# Minibinder variants against QueF

The target is an archaeal NADPH-dependent 7-cyano-7-deazaguanine reductase, QueF.

Target sequence: MRDLLKTFENINKGKQYVCEHTFPELTAVCPTTQLPDFYTLRLLYEPNEKIIELKSLKLYLVNYRNEGIYHEELINKIMEDLKAVIEPNWIFIELEVAVRGGISTSVRRYWDKDEGDDIERAIEGI

Starting binder sequence: GLEAQLRLTRKKLVITQAILEMLARSIKRTGAPSDIRKYQRYQRIYAELQRREREVEAQIRAAAQ

Here is the predicted structure of the unmutated complex.
């Protein structure tokens, strides 16, 4: 699925700015129940050389609709693919899972090309 | 240098704001006390980062004169 993702050149390299995208209709299949899980994906990244092409990102995300995958695996797969394709200065992803049975679940990942993936250390350690 | 410090502070502000928004949604749905405590902690961090941003911006302006 990574090969579905396309990028443009960042013609504003050298300027500090953040791209933010929200995809409210992400779905995958719960491996345990075989029922759909529904997510809102929130993506923030600071571009370096490349900007994600949004039609390809939507197609990539839609391809999860029949994928049997747990929330933690889903966010990690999306992070690995976006990180590899965009090559950003840093990236933050949140999956907000639609409420089921009174439990609210959100999972998040962060990565910085220079400082790694510990979000609390990245915020507090400087 | 000062511009690297500003860039880093602004990165932290963006990420901290995203976490605060996530926690606010979770608190609204569940009222979990641990999320409320985290929210208050990140609010204090956010305020400190804003002060640091203003300080570094002022230092950059002074150095340009």
């Amino acid at each position: 699925m990574r090969d579905l993702l396309k990028t443009f050149e960042n013609i504003n390299k050298g300027k500090q700015y953040v791209c933010e995208h929200t995809f409210p209709e992400l779905t995958a299949v719960c491996p345990t129940t075989q029922l759909p899980d529904f997510y809102t994906l929130r993506l923030l990244y600071e571009p370096n050389e490349k900007i994600i092409e949004l039609k390809s990102l939507k197609l990539y995300l839609v391809n999860y609709r029949n994928e049997g995958i747990y929330h933690e695996e889903l966010i990690n797969k999306i992070m690995e693919d976006l990180k590899a394709v965009i090559e950003p200065n840093w990236i933050f992803i949140e999956l907000e899972v639609a409420v089921r049975g009174g439990i609210s679940t959100s999972v998040r990942r962060y990565w910085d090309k220079d400082e790694g993936d510990d979000i609390e250390r990245a915020i507090e350690g400087i | 240098g000062l511009e690297a410090q500003l860039r880093l502070t602004r990165k932290k502000l963006v990420i901290t704001q995203a976490i605060l928004e996530m926690l606010a949604r979770s608190i609204k749905r569940t009222g979990a006390p641990s999320d409320i405590r985290k929210y208050q902690r990140y609010q204090r961090i956010y305020a400190e980062l804003q002060r640091r941003e203003r300080e570094v911006e002022a230092q950059i302006r002074a150095a340009a004169q």

All structures here are computed rather than measured, so every effect on binding is a prediction.

## 1. R29Q

Q: Which binds the target more strongly, the R29Q variant or its parent sequence, the starting binder?

A: Neither; they are predicted to be equivalent. R29, in the binder's first helix, forms a salt bridge with target E96 and a hydrogen bond to target S104. Glutamine keeps the hydrogen bond but has no charge, suggesting that the bridge is dispensable. The parent sequence stays.

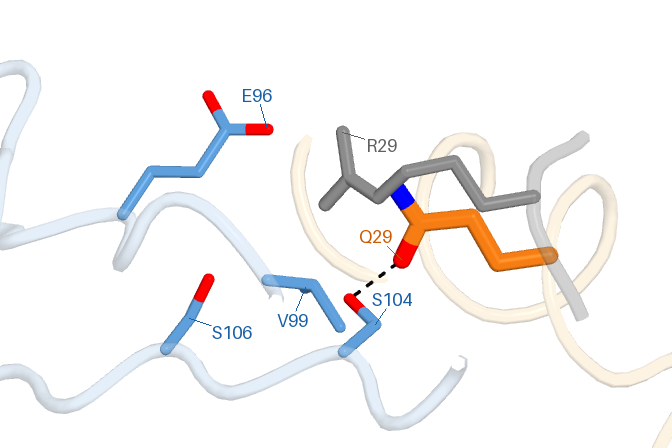
R29Q near target E96, V99 and S104, with the old side chain gray, the new one orange and target residues blue. Here and below, any dashes link polar atoms that lie close in one sampled model; only those that persist from model to model count as bonds in the text.

## 2. R29A

Q: What does R29A do to the strength of the complex?

A: Nothing notable is predicted. Alanine gives up both target E96 and S104 and only grazes target V99. Hydrogen bonds appear from binder K11 to target Y110 and from binder S26 to target S104, and may compensate. The substitution is not kept.

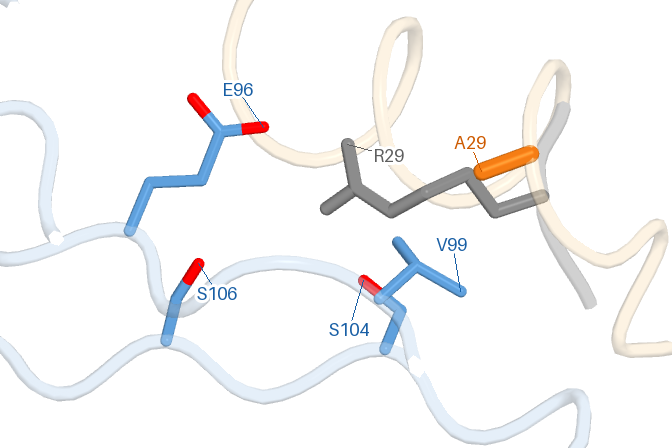
R29A with target E96, V99, S104 and S106.

## 3. R7A and R29Q

Q: Is combining R7A with R29Q neutral for binding?

A: No, it is predicted to be detrimental. In the parent sequence, first-helix R7 rests against target Q16 and makes a backbone hydrogen bond with it. The variant cannot be placed reliably, so its contacts are unknown. Since R29Q alone is tolerated, R7A is the likelier cause.

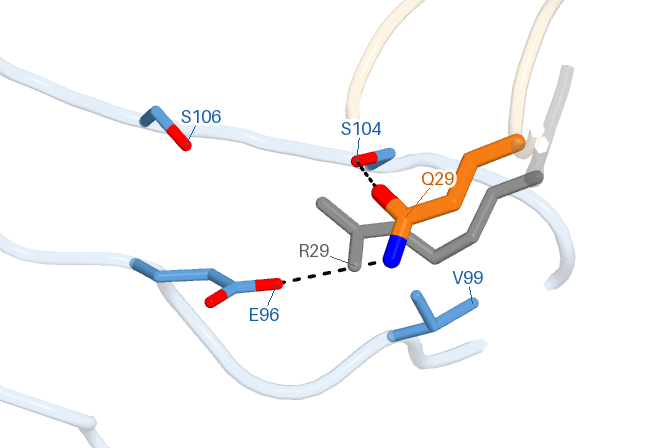
The R29Q substitution of this pair, with target E96, V99 and S104.

## 4. K11L

Q: Will K11L let the binder engage the target more strongly?

A: No, far less strongly in the prediction. First-helix K11 lies against target W90 and forms salt bridges with target D112 and E115. Leucine offers a hydrocarbon surface but no charge, which probably explains the loss, although the variant has no dependable bound structure to inspect.

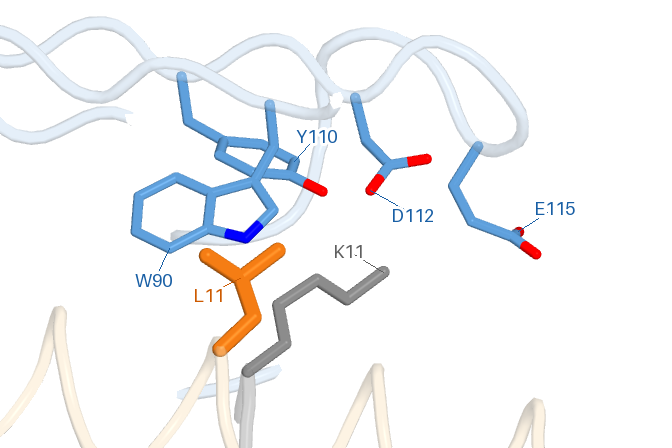
K11L with target W90, Y110, D112 and E115.

## 5. A18I

Q: Does the A18I variant bind more tightly than the parent sequence?

A: Yes, it is predicted to bind far more tightly. First-helix A18 reaches only target F92, whereas isoleucine meets L44, W90 and F92 on the target's strands. The larger nonpolar side chain probably fills space over this hydrophobic patch, outweighing a lost salt bridge between binder R41 and target E124. This variant becomes the parent sequence.

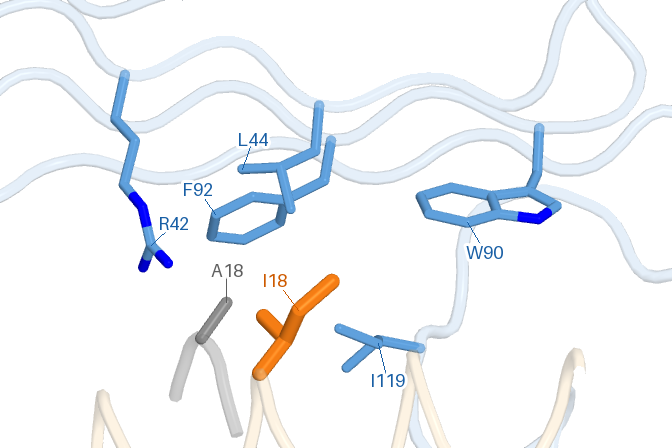
A18I with target L44, W90, F92 and I119.

## 6. K38V

Q: Rank K38V against the parent sequence: which binds more strongly?

A: The parent sequence, by prediction. Its K38, in the second helix, forms a salt bridge with target E120, while valine makes no lasting target contact. Binder Y42 also stops packing against E120. A long, positive side chain seems better suited to reaching this acidic spot.

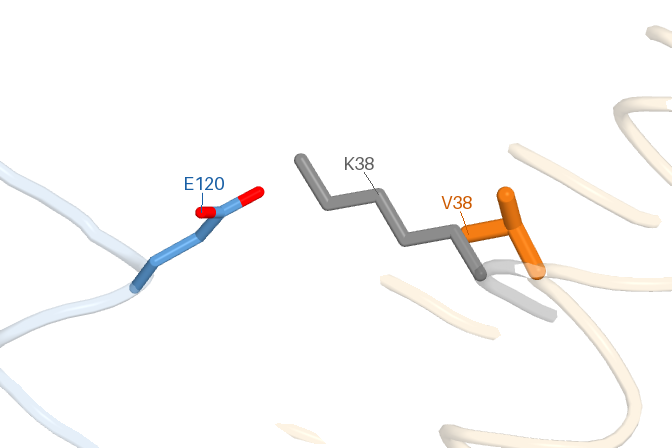
K38V with target E120.

## 7. I15W and I45W

Q: What do I15W and I45W together do to the strength of the complex?

A: They are predicted to weaken it. On the first helix, W15 keeps isoleucine's contacts with target Y110, I119 and I123 and adds W90 and F92. On the second, W45 trades target I126 for I123, and binder Y42 moves its hydrogen bond from target E120 to E124. The bulky rings may disturb the fit, but neither can be blamed alone.

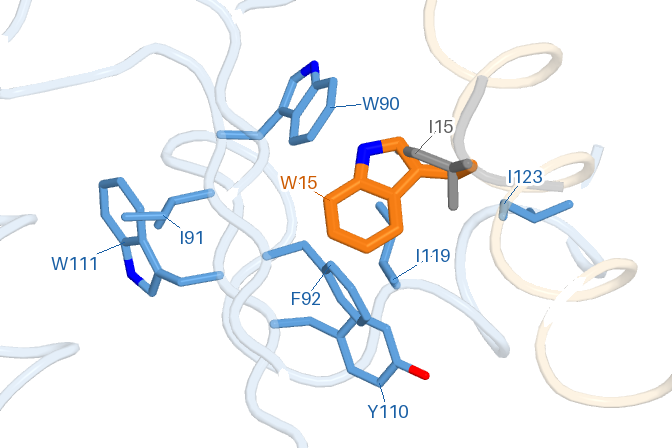
I15W with target W90, F92, Y110, I119 and I123.

## 8. T16Q

Q: Is T16Q a neutral substitution as far as binding goes?

A: No, it lowers predicted binding. Threonine and glutamine both merely brush target I123 from the first helix. Binder R7 loses a hydrogen bond to the backbone of target G14, while binder R10 gains contact with target Q16. The contacts do not clearly explain the result.

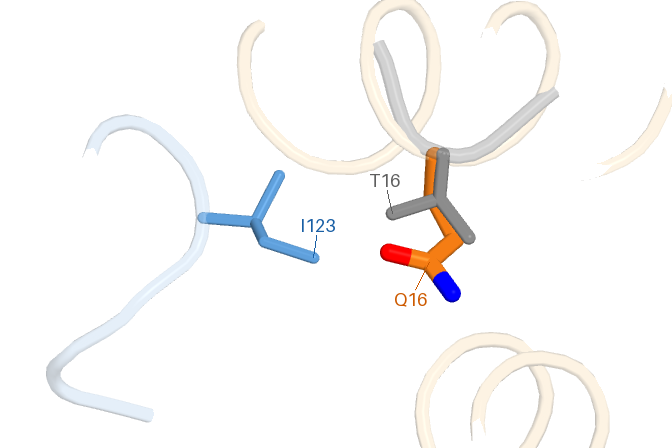
T16Q with target I123.

## 9. E21L

Q: Will E21L let the binder hold the target more tightly?

A: No, the predicted hold is much weaker. First-helix E21 forms a salt bridge with R42 on a target strand, and leucine finds no steady partner there. With no other contact changes apparent, the missing charge pair is the likely reason.

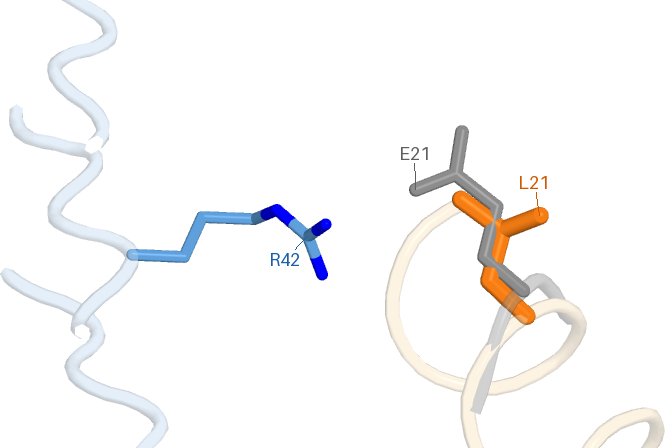
E21L with target R42.

## 10. I15L and M22W

Q: Does the variant with I15L and M22W bind more strongly than the parent sequence?

A: Yes, its modelled binding is stronger. L15 retains target Y110, I119 and I123 and adds W90. Further along the first helix, W22 lies against target R108, where methionine touched both R108 and F92. Binder K12 also shifts its hydrogen bonding from the backbone of target E124 to that of I123 and G125. Better hydrophobic fit is plausible, though neither substitution is isolated. Both enter the parent sequence.

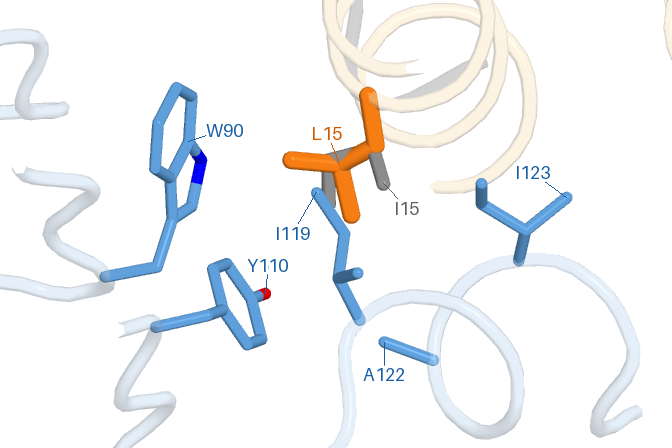
I15L with target W90, Y110, I119 and I123.

## 11. V56L

Q: Which binds more strongly, the V56L variant or the parent sequence?

A: Neither; the predictions look equivalent. At this second-helix position, neither valine nor leucine keeps contact with the target, which probably explains why the exchange matters little. V56 stays.

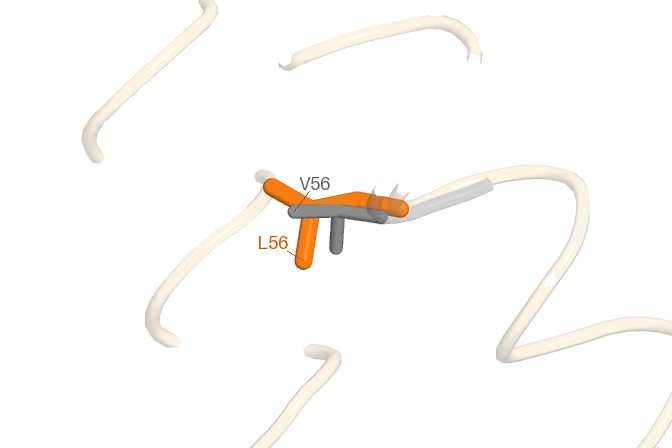
V56L, with no target residue close enough to draw.

## 12. K11Y and Y42G

Q: What do K11Y and Y42G do to the strength of the complex?

A: They greatly weaken it in the prediction, leaving the binder's placement uncertain. Tyrosine cannot replace the salt bridge from K11 to target D112. Glycine removes the second-helix ring that contacts target E120, I123 and E124, and it also tends to destabilize helices. Either substitution could be responsible.

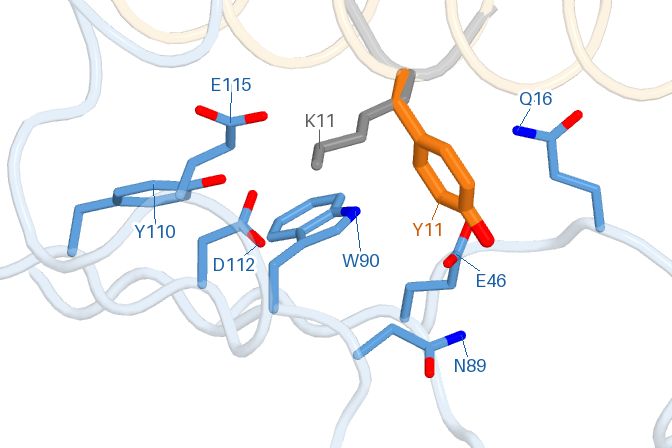
K11Y, with the variant laid onto the parent sequence's pose, near target W90, Y110, D112 and E115.

## 13. K11F, L15F, E21L and R29M

Q: Is the combination of K11F, L15F, E21L and R29M neutral for binding?

A: No, it is predicted to be highly detrimental, and no trustworthy bound arrangement emerges. These first-helix substitutions remove the charges that pair with target D112 and R42, enlarge the leucine facing target W90, and replace the hydrogen bond donor to target S104. E21L is very costly alone and may be explanation enough.

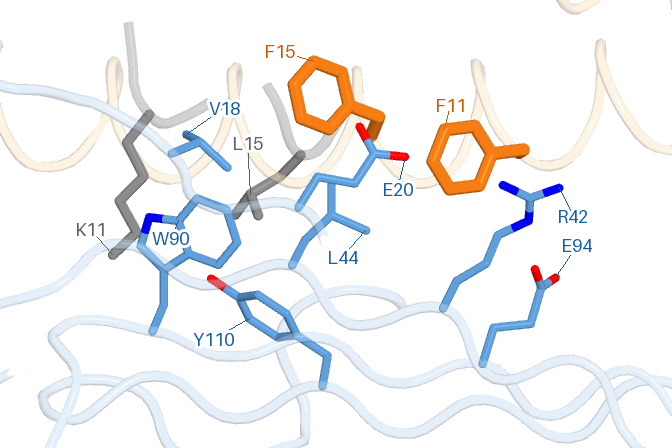
L15F and K11F with target V18, R42, L44, W90 and Y110.

## 14. R10K, K11R, E21H and I45Q

Q: Will R10K, K11R, E21H and I45Q let the binder engage the target more strongly?

A: No, predicted binding is far weaker. K10 makes firmer contact with target Q16, and R11 keeps target W90 and D112 while adding a salt bridge to D114. However, H21 loses the bridge to target R42, and Q45 leaves target E124 and only skims I123. The loss at position 21 echoes E21L, making it a likely contributor.

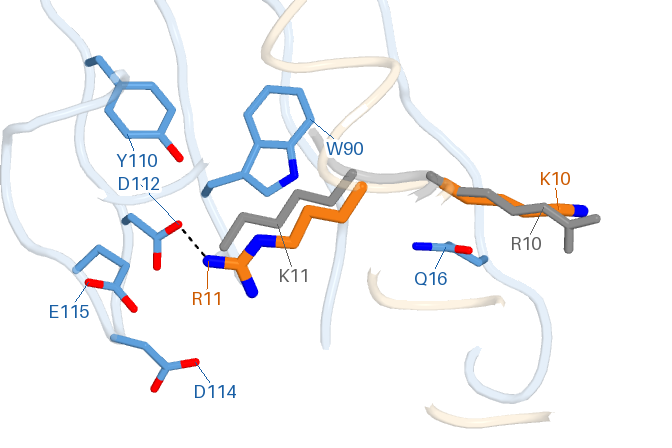
K11R and R10K with target Q16, W90, D112 and D114.

## 15. R7H, T16A, I19V and Q40E

Q: Does the variant with R7H, T16A, I19V and Q40E bind more tightly than the parent sequence?

A: Yes, it is predicted to bind more tightly. H7 keeps target Q16 and exchanges a hydrogen bond to the target's G14 backbone for one to E46. A16 settles against target I123, which threonine scarcely reached. V19 keeps target I119 but loses E120 and I123, and second-helix position 40 has no steady partner either way. Smaller side chains may let the first helix sit closer, but the credit cannot be divided. All four enter the parent sequence.

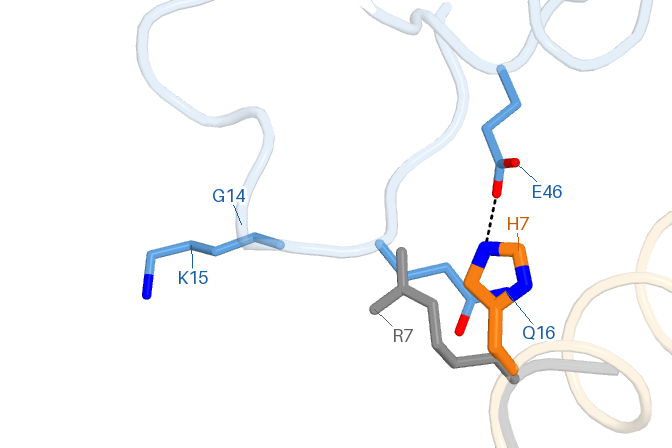
R7H with target G14, K15, Q16 and E46.

## 16. H7Y, L15I, I18H and R29T

Q: Rank the variant with H7Y, L15I, I18H and R29T against the parent sequence: which binds more strongly?

A: The parent sequence, by a wide predicted margin. Y7 and I15 keep the same partners, and T29 loses target E96 and nearly all contact with S104. H18 retains target L44 but gives up W90, F92 and I119, and the bridge from binder E21 to target R42 disappears. Polar histidine on the hydrophobic patch is a plausible cause, though it is not tested alone.

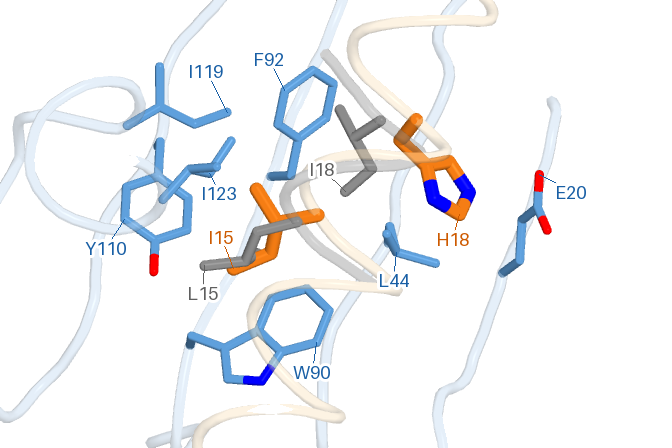
L15I and I18H with target L44, W90, F92, Y110 and I119.

## 17. R10N, L15F, R29T and Y42R

Q: Are R10N, L15F, R29T and Y42R together neutral for binding?

A: No, predicted binding falls sharply. N10 adds a hydrogen bond to target Q16, T29 loses target E96 and S104, and binder R42 trades target I123 and E124 for a salt bridge with E120. F15 adds target A122, but binder V14, A16 and I18 lose target V18, I123 and L44, respectively. The larger ring may lift its neighbors away, although the other substitutions could contribute.

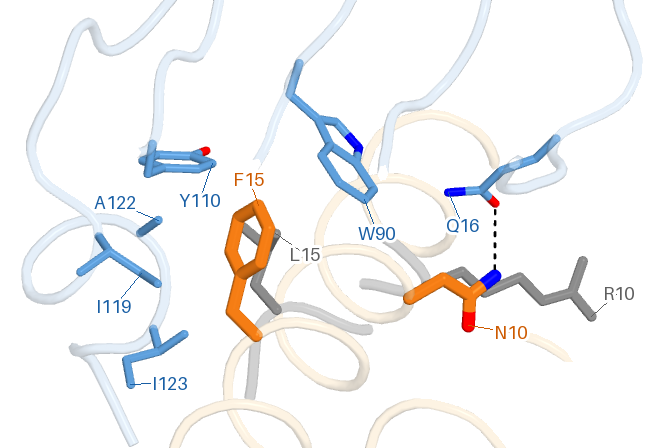
L15F and R10N with target Q16, W90, Y110, A122 and I123.

## 18. R10K, K12M, L15F and E21R

Q: Will R10K, K12M, L15F and E21R let the binder engage the target more strongly?

A: No, far less strongly by prediction, and the new contacts cannot be read with confidence. R10K preserves the charge beside target Q16, but K12M removes the amine suited to bonding with the target's G125 backbone, and L15F adds bulk near target W90. E21R puts a positive charge where the parent sequence pairs with target R42, so repulsion may contribute. None is kept.

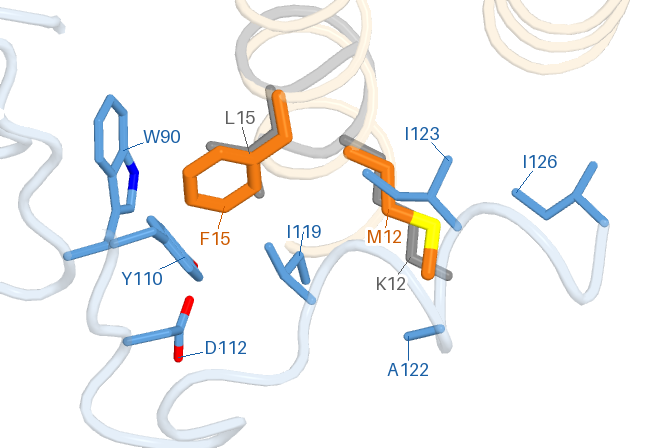
L15F and K12M with target W90, Y110, I119, I123 and I126.

## What the target wants from a binder

The best design is variant 15, which is predicted to bind far more strongly than the starting binder. It carries R7H, I15L, T16A, A18I, I19V, M22W and Q40E.

Final binder sequence: GLEAQLHLTRKKLVLAQIVLEWLARSIKRTGAPSDIRKYERYQRIYAELQRREREVEAQIRAAAQ

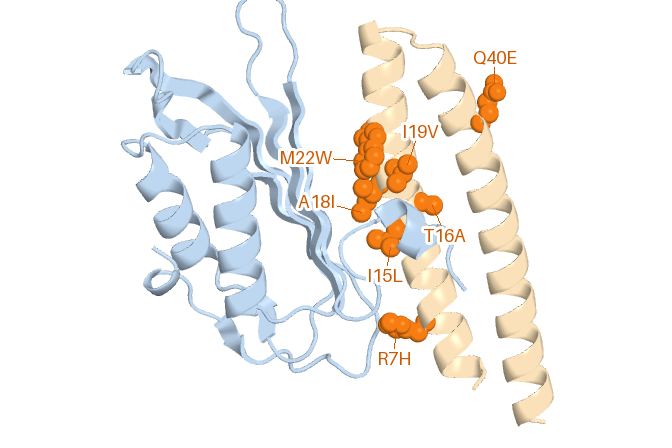
The whole final complex, with the target pale blue, the binder pale orange and side chains that differ from the start as orange spheres.

The predictions favor a first helix that lays medium-sized aliphatic side chains on target L44, W90, F92, Y110, I119 and I123. Isoleucine at binder position 18 has the clearest support. Binder L15 and W22, like H7, A16 and V19, are favored only as parts of combinations.

Around this hydrophobic center, the predictions favor complementary charges: binder K11 with target D112, binder E21 with target R42, and binder K38 with target E120. Binder position 29 is more forgiving, accepting glutamine or alanine despite its salt bridge.

The substitutions to avoid are those that remove the charges at binder positions 11, 21 and 38, along with glutamine at 16 and probably alanine at 7. Aromatic rings at 15, histidine at 18 and replacements for Y42 also look unfavorable, though each appears only alongside other substitutions.